Nanobody replacements against a YlbF family regulator

The starting design is a nanobody (VHH) modelled against a helical surface of a YlbF family regulator from Verrucomicrobiota, possibly a single domain of that protein.

Target: MTLLAETSAVMTKTRELCAAIAGDEHFSRLQKDVERFLEDDCARLMYKTVHERGEELHQKQHAGIKLAPTEIGEFEAARDELMRNEVASSFLEAQGELEAMQRTIGKYITMTLELGRVPTEGELAESEGGCCGGGGGGGGCCS

Starting design: DVQLQASGGGSVQAGGSLRLSCVASQNIYDFLAMGWYRQVPGSQRERVALIAFAFIKYAGSVEGRFTISRDNAKNSIYLQMNNLKPEDSAVYYCRALRYDDYWGQGTQVTVSS

Backbone model:
Amino acid sequence: MTLLAETSAVMTKTRELCAAIAGDEHFSRLQKDVERFLEDDCARLMYKTVHERGEELHQKQHAGIKLAPTEIGEFEAARDELMRNEVASSFLEAQGELEAMQRTIGKYITMTLELGRVPTEGELAESEGGCCGGGGGGGGCCS
Amino acid sequence: DVQLQASGGGSVQAGGSLRLSCVASQNIYDFLAMGWYRQVPGSQRERVALIAFAFIKYAGSVEGRFTISRDNAKNSIYLQMNNLKPEDSAVYYCRALRYDDYWGQGTQVTVSS
């Protein structure tokens, strides 16, 4: 019998975890927040503006060009406007919560394999600063 | 600018299968969503399937028969269409949402009874 056997305790608990996620009303609300954002042209335009201005500032920093206070101010104003938009802010919060859940569950598994026991909250909190720290996107930074 | 190329359409008999592909000209891993839409002449485009970071959603009329998938390594999404019906006949368009909204040129699917 292997850890991946269909009837193993590990796989049984894994399916129960997935069922708990899928049945969670908060999870369903987060999915709806993402969908609503994808269908909202105004919120998506605000999101695009913040991205474009942020990318311009990042490219200037990489090139060693000083950032003008007005450029920083314009970026911060666009970001503040985005955060005041309920559809956009709900999307960003939902994306962050969903990513954090995936990261936290994955960290429990990884640390359990390393330690041979369930990690403490302190041990888990110390590892949260890794390559997928709190600001990480949905990309492949952590595998 | 993102360009999308849809392919894989064709003619099949009812009950048959087709697999549509949509290849993007850029890396798609940071796209907010991608999807498939279809249109018959004289009607509005209808969403068939959508894939985003946290969910996949299907139109009720295709749920259980169609499967959307995403392959970031190939910058592609796919639509596996099983148990096709004559009412599935349409031009199928792929769509990508990054910061802007991008559409492919469509691919014709024809299902004969």

Every structure and binding outcome here is predicted by computation, not measured. Numbering runs sequentially along each chain, without an antibody scheme.

The binder's CDR1 rests Leu32 and Ala33 on target Leu38. Its CDR2 lays Phe53 and Phe55 against the helices, while CDR3 reaches target Arg44, Tyr47, Lys48 and His51. Framework Arg47 forms salt bridges with target Glu35 and Glu39. Each mutant is compared with the parent sequence, the best design so far. Replaced residues always belong to the binder.

1. Problem: Leu50 grazes target Leu38, and Phe53 packs against target Leu98. What follows from Leu50 to Asn and Phe53 to Met? Solution: The mutant ranks lower, with no reliable pose. Losing an aromatic ring and putting an amide beside a leucine could each weaken hydrophobic packing.

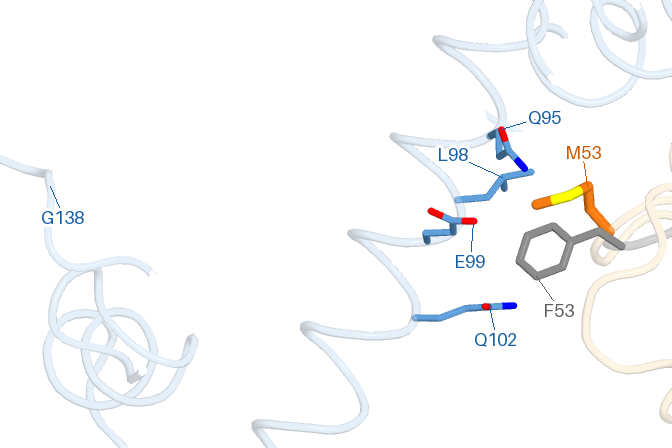
Phe53 to Met near target Gln95, Leu98 and Glu99, with the old side chain gray, the new one orange and target residues blue. Dashes in these pictures mark polar contacts in a single prediction; only those that persist from model to model count as bonds in the text.

2. Problem: Phe55 lies against target Gln31, Val34 and Glu35, and Asp100 pairs with target Lys48. How do Phe55 to Tyr and Asp100 to Thr fare? Solution: They are predicted to be deleterious, and the placement becomes uncertain. Threonine cannot form the salt bridge, and the tyrosine hydroxyl may lack a partner.

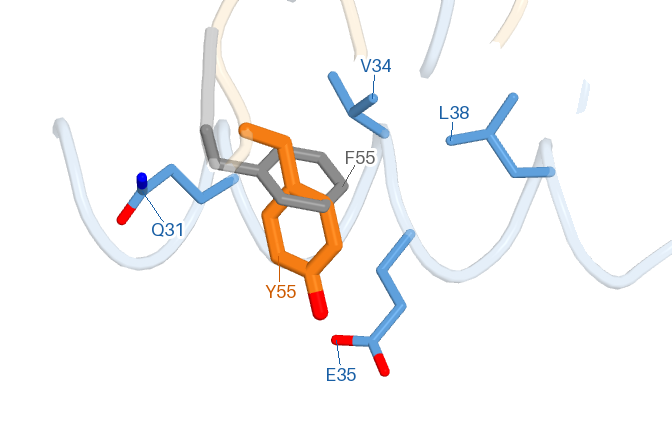
Phe55 to Tyr beside target Gln31, Val34 and Glu35.

3. Problem: What if Phe55 to Tyr comes with Arg95 to Lys, Tyr99 to Ile and Asp100 to Asn? Arg95 sits near the like-charged target Arg44, while Tyr99 packs on target Tyr47, Lys48 and His51 and hydrogen-bonds to that histidine. Solution: The modelled interaction gets weaker, without a dependable pose. Lysine keeps the like charge, and CDR3 gives up a ring and an acid, any of which might contribute.

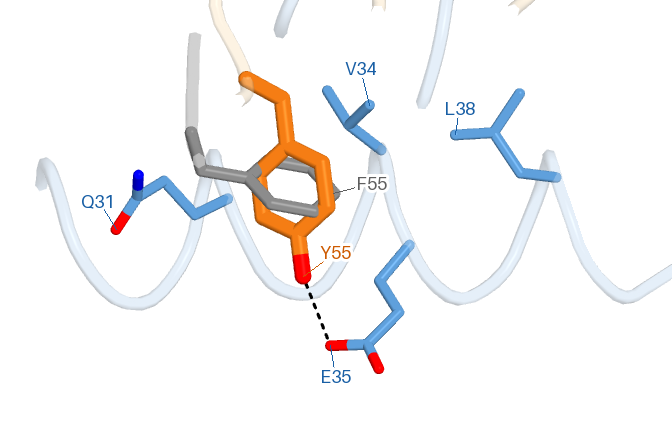
Phe55 to Tyr with target Gln31, Val34, Glu35 and Leu38.

4. Problem: Ala33 touches target Leu38, and Phe53 touches target Leu98. What do Ala33 to Arg and Phe53 to Asn do? Solution: The pair is expected to hurt, and no clear binding arrangement emerges. Both put polar groups against leucines, and arginine may be too long for the space alanine fills.

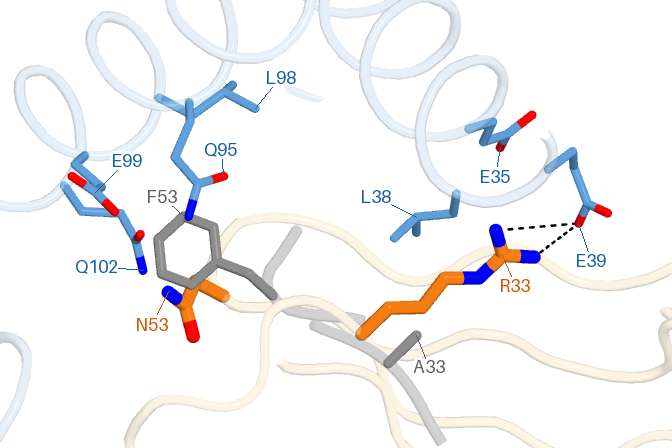
Phe53 to Asn and Ala33 to Arg, with target Leu38 and Leu98.

5. Problem: Phe53 meets target Leu98, and Tyr99 meets target Tyr47, Lys48 and His51. How do Phe53 to His and Tyr99 to Trp compare? Solution: This mutant ranks lower and cannot be placed with confidence. Aromatic rings may not be interchangeable here, since histidine is more polar and tryptophan bulkier.

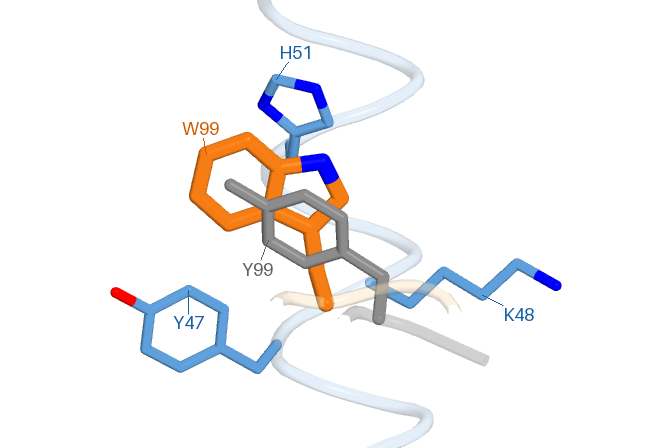
Tyr99 to Trp beside target Tyr47, Lys48 and His51.

6. Problem: Leu50 and Ala52 brush target Leu38, Asp101 brushes target Arg44, and Tyr99 packs around target Tyr47. What comes of Leu50 to Pro, Ala52 to Val, Tyr99 to Ser and Asp101 to Ser? Solution: Predicted binding weakens, and the pose is unresolved. Proline could distort the strand leading into CDR2, and serine offers little of tyrosine's surface.

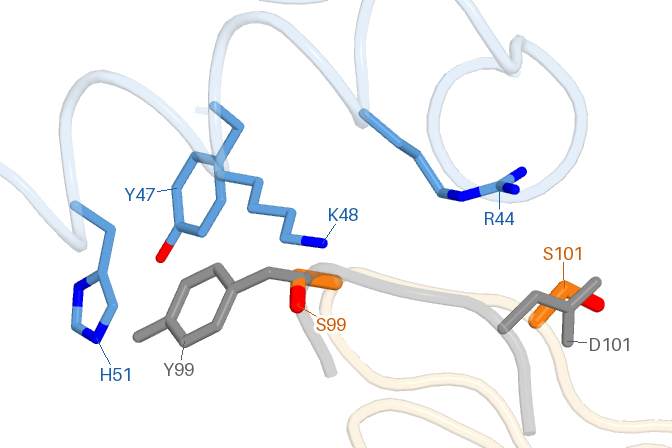
Tyr99 to Ser and Asp101 to Ser, near target Arg44, Tyr47, Lys48 and His51.

7. Problem: Leu32 contacts target Leu38 and Tyr47, and Leu97 contacts target Leu38 and Arg44. What happens with Leu32 to Val and Leu97 to Asn, plus Phe53 to Leu and Tyr99 to Asp at the Leu98 and Tyr47 patches? Solution: The set is predicted to be deleterious, leaving no trustworthy pose. Every replacement trims nonpolar surface, so the cost may be shared.

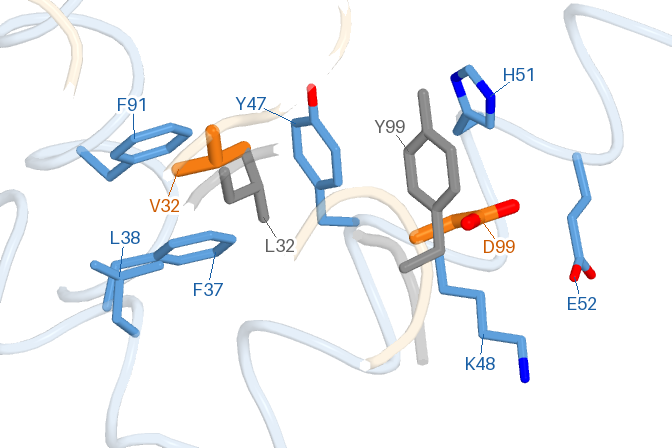
Leu32 to Val and Tyr99 to Asp, with target Leu38, Tyr47 and His51.

8. Problem: Leu32, Leu97 and, lightly, Leu50 touch target Leu38, while Phe55 covers target Val34. What is the effect of Leu32 to Ile, Leu50 to Phe, Phe55 to Trp and Leu97 to Pro? Solution: The mutant ranks lower, its position uncertain. All remain largely nonpolar, which suggests a problem of shape, perhaps crowded rings or a proline bending CDR3.

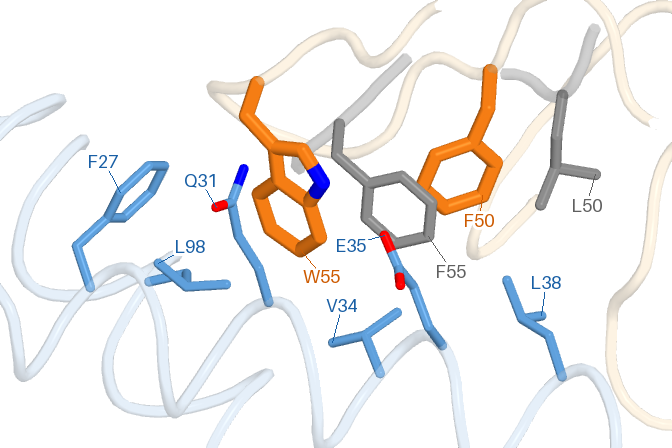
Phe55 to Trp and Leu50 to Phe, near target Val34, Glu35 and Leu38.

9. Problem: Tyr29 has no consistent target contact, and Phe55 rests on target Gln31, Val34 and Glu35. Where do Tyr29 to Ser and Phe55 to Trp lead? Solution: The modelled interaction gets weaker, and no firm pose appears. The larger ring is the likelier cause because it replaces a contacting residue, though it is not tested alone.

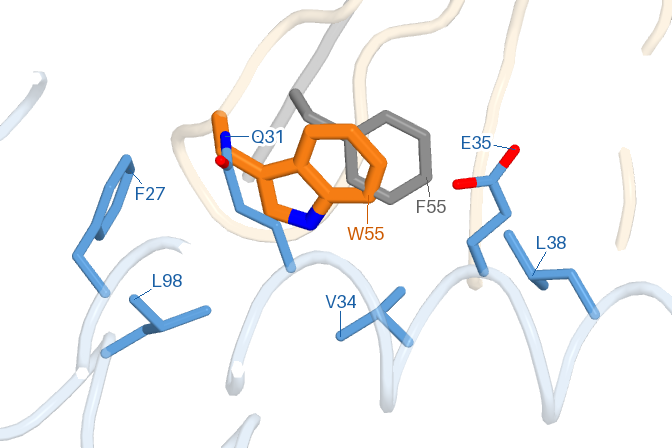
Phe55 to Trp among target Phe27, Gln31, Val34 and Glu35.

10. Problem: Phe53 packs on target Leu98, and Phe55 on the helix around target Val34. What about Phe53 to Trp with Phe55 to Tyr? Solution: Together they are expected to hurt, and the docking is unreliable. Both rings grow and gain a polar group, which these nonpolar contacts may not accommodate.

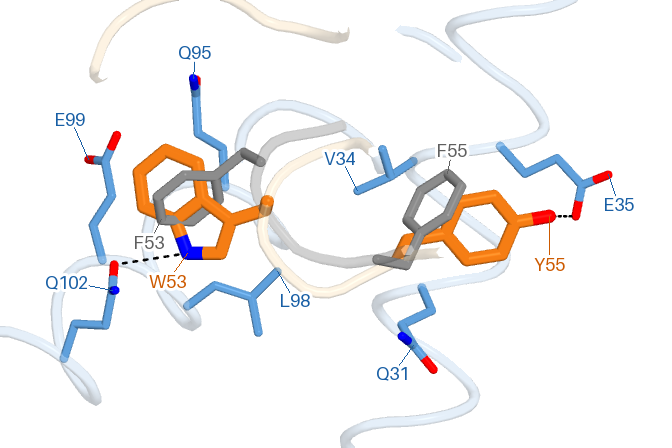
Phe53 to Trp and Phe55 to Tyr, with target Val34, Glu35 and Leu98.

11. Problem: Lys57 packs on target Glu35 and forms a salt bridge with it. How does Lys57 to Tyr fare alongside Phe53 to Arg, Phe55 to Ile and Tyr99 to Asn, whose rings touch target Leu98, Val34 and Tyr47 respectively? Solution: The mutant ranks lower and finds no convincing placement. Removing rings from both CDR2 and CDR3 plausibly costs too much packing.

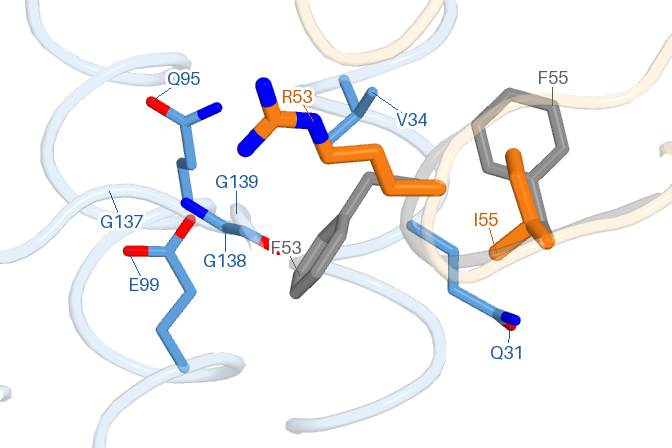
Phe55 to Ile and Phe53 to Arg overlaid on the parent's pose, near target Gln31, Val34, Gln95 and Glu99.

12. Problem: Phe53 contacts target Leu98, and Leu97 contacts target Leu38 and Arg44. What results from Phe53 to Tyr and Leu97 to Pro? Solution: Predicted binding is weaker, with the pose in doubt. Proline removes a backbone hydrogen-bond donor and may reshape CDR3, but the added hydroxyl could also matter.

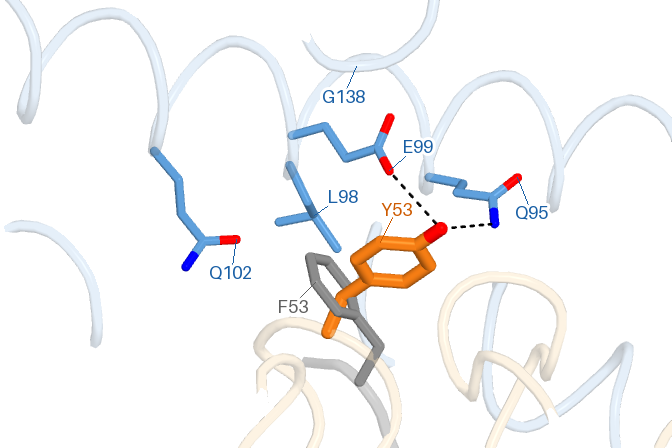
Phe53 to Tyr beside target Gln95, Leu98 and Glu99.

13. Problem: Leu32 and Tyr99 share target Tyr47, Asp100 pairs with target Lys48, and Asp101 skims target Arg44. What follows from Leu32 to Tyr, Tyr99 to Asp, Asp100 to Trp and Asp101 to Glu? Solution: The combination is predicted to be deleterious and has no settled pose. CDR3 effectively swaps its ring and its acid, probably separating each from its partner.

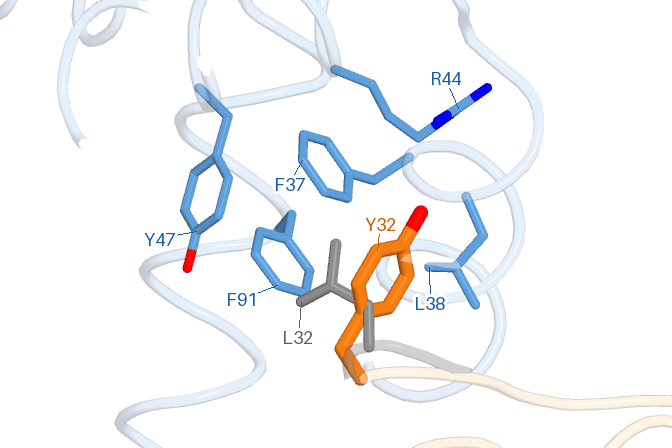
Leu32 to Tyr overlaid on the parent's pose, near target Phe37, Leu38, Tyr47 and Phe91.

14. Problem: Leu97 packs on target Leu38 and Arg44, and Asp101 only grazes that arginine. What do Leu97 to Val and Asp101 to Asn do? Solution: The modelled interaction gets much stronger, and this mutant becomes the parent sequence. Val97 keeps the Leu38 contact but leaves Arg44, which Asn101 still grazes. Binder Leu50 now packs on Leu38, binder Tyr37 hydrogen-bonds to target Glu39, and binder Lys57 to target Gln31. Binder Leu32 leaves Leu38, and the Arg47–Glu39 and Lys57–Glu35 salt bridges to the target disappear. The shorter valine may let the binder settle differently, though neither replacement is isolated.

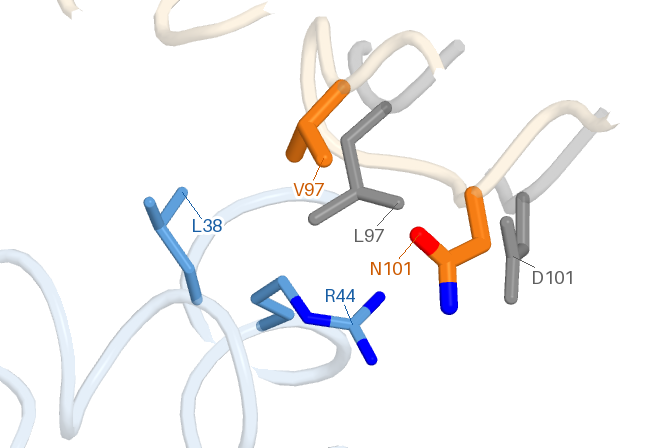
Leu97 to Val and Asp101 to Asn, with target Leu38 and Arg44.

15. Problem: In the new parent sequence, Leu32 packs on target Tyr47 and Phe91, and Tyr99 on target Tyr47, Lys48 and His51, with a backbone hydrogen bond to target Arg44. Asn101 brushes Arg44, and Tyr29 has no steady partner. How do Tyr29 to Ser, Leu32 to Phe, Tyr99 to Phe and Asn101 to Glu fare? Solution: They are predicted to be beneficial, and all are carried forward. Phe32 adds target Phe37 to its contacts, Phe99 keeps those of tyrosine, and binder Val97 reaches Arg44. Ser29 makes no steady contact, while Glu101 sits near the like-charged target Asp41. A fuller aromatic cluster is a plausible explanation, but credit cannot be assigned.

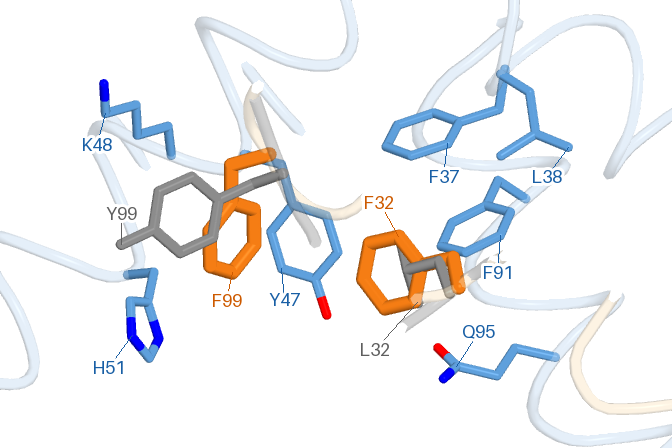
Tyr99 to Phe and Leu32 to Phe, with target Phe37, Tyr47, His51 and Phe91.

16. Problem: Phe32 sits in that aromatic cluster, and Phe53 now spans target Val34, Gln95, Leu98 and Glu99. Val97 packs on target Leu38 and Arg44, and Phe99 on target Tyr47, Lys48 and His51. What comes of Phe32 to Ile, Phe53 to Val, Val97 to Leu and Phe99 to Tyr? Solution: The mutant ranks far lower. Ile32 keeps the cluster and adds Leu38, but Val53 scarcely reaches Leu98, Leu97 only brushes its partners, and Tyr99 loses Lys48 and the bond to Arg44. Binder Tyr37, Leu50 and Arg95 lose contacts too. Lys57 regains its salt bridge to target Glu35, which apparently cannot offset the looser packing.

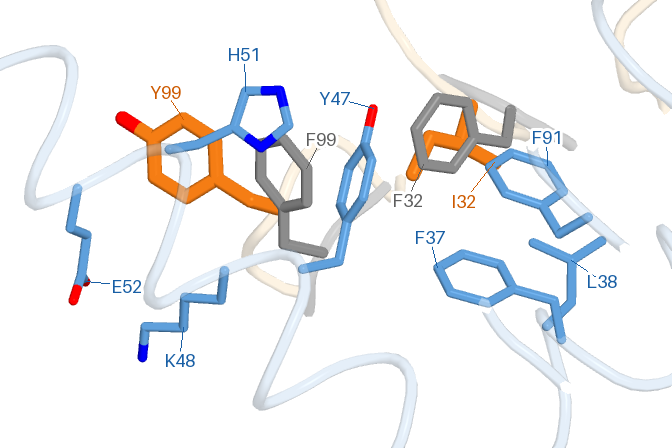
Phe32 to Ile and Phe99 to Tyr, near target Phe37, Tyr47, His51 and Phe91.

17. Problem: Ala33 touches target Leu38, Phe53 and Phe55 share target Val34 and Leu98, and Phe99 lies along target Tyr47. What happens with Ala33 to Lys, Phe53 to Trp, Phe55 to Tyr and Phe99 to Tyr? Solution: They are expected to hurt badly, and no credible pose remains. Every side chain grows, so crowding is plausible, particularly with a charged lysine beside Leu38.

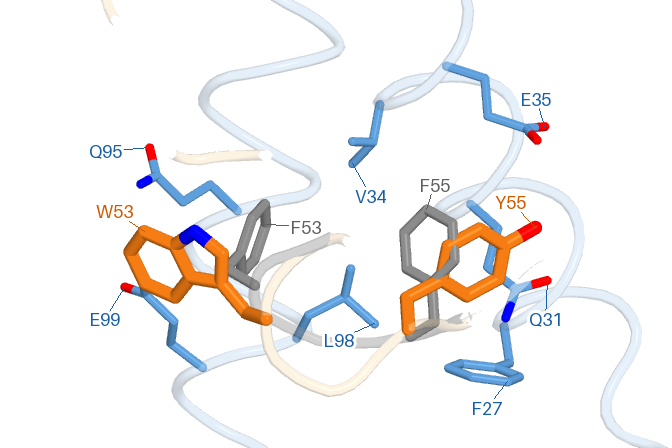
Phe53 to Trp and Phe55 to Tyr overlaid on the parent's pose, with target Val34, Glu35 and Leu98.

18. Problem: Phe32 meets target Phe37, Tyr47 and Phe91, Phe53 covers the target Leu98 patch, Lys57 hydrogen-bonds to target Gln31, and Val97 rests on target Leu38 and Arg44. How do Phe32 to His, Phe53 to Leu, Lys57 to Ile and Val97 to Thr compare? Solution: The modelled interaction gets much weaker. His32 loses Phe37, Leu53 trades target Glu99 for Phe91, and Ile57 packs on Gln31 and target Glu35 without the hydrogen bond. Thr97 keeps valine's contacts. Binder Phe55 shifts toward target Phe27 and Leu30, while binder Tyr37 and Leu50 let go. Added polarity at 32 and 97 and the lost hydrogen bonds may all contribute.

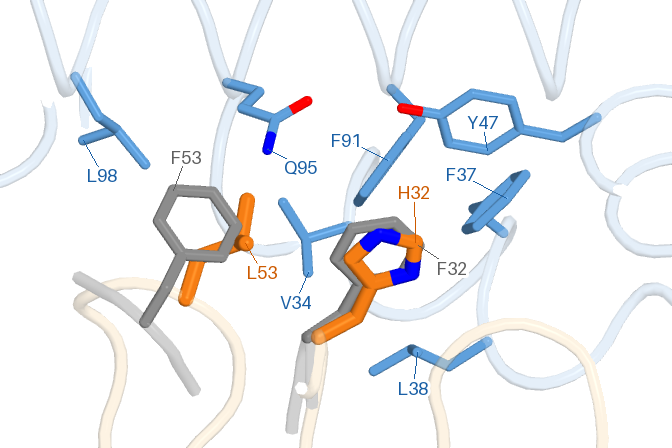
Phe53 to Leu and Phe32 to His, with target Val34, Phe37, Phe91 and Leu98.

The best design overall is mutant 15, which ranks far higher than the start and has a moderately confident predicted interface. It carries Tyr29 to Ser, Leu32 to Phe, Leu97 to Val, Tyr99 to Phe and Asp101 to Glu.

Final design: DVQLQASGGGSVQAGGSLRLSCVASQNISDFFAMGWYRQVPGSQRERVALIAFAFIKYAGSVEGRFTISRDNAKNSIYLQMNNLKPEDSAVYYCRAVRFDEYWGQGTQVTVSS

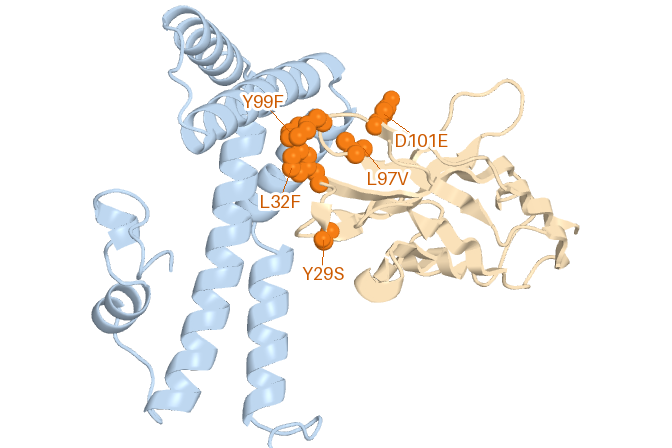
The final complex, with the target pale blue, the binder pale orange and side chains that differ from the start as orange spheres.

The predictions favor well-fitted nonpolar side chains at the core of this interface. Binder Phe32 joins target Phe37, Tyr47 and Phe91, binder Phe53 and Phe55 cover target Val34 and Leu98, and binder Phe99 lies along target Tyr47, Lys48 and His51. Target Leu38 suits compact aliphatic partners: Ala33, Leu50 and Val97. Around this core, binder Arg47 and Arg95 pair with target Glu35 and Glu39, and binder Asp100 with target Lys48. Binder Tyr37 and Lys57 add hydrogen bonds to target Glu39 and Gln31.

The predictions disfavor mutants that replace Phe53 or Phe55, put a long basic residue at 33, introduce proline at 50 or 97, or remove the ring at 99. Because replacements always come in groups, these preferences are inferences from combinations.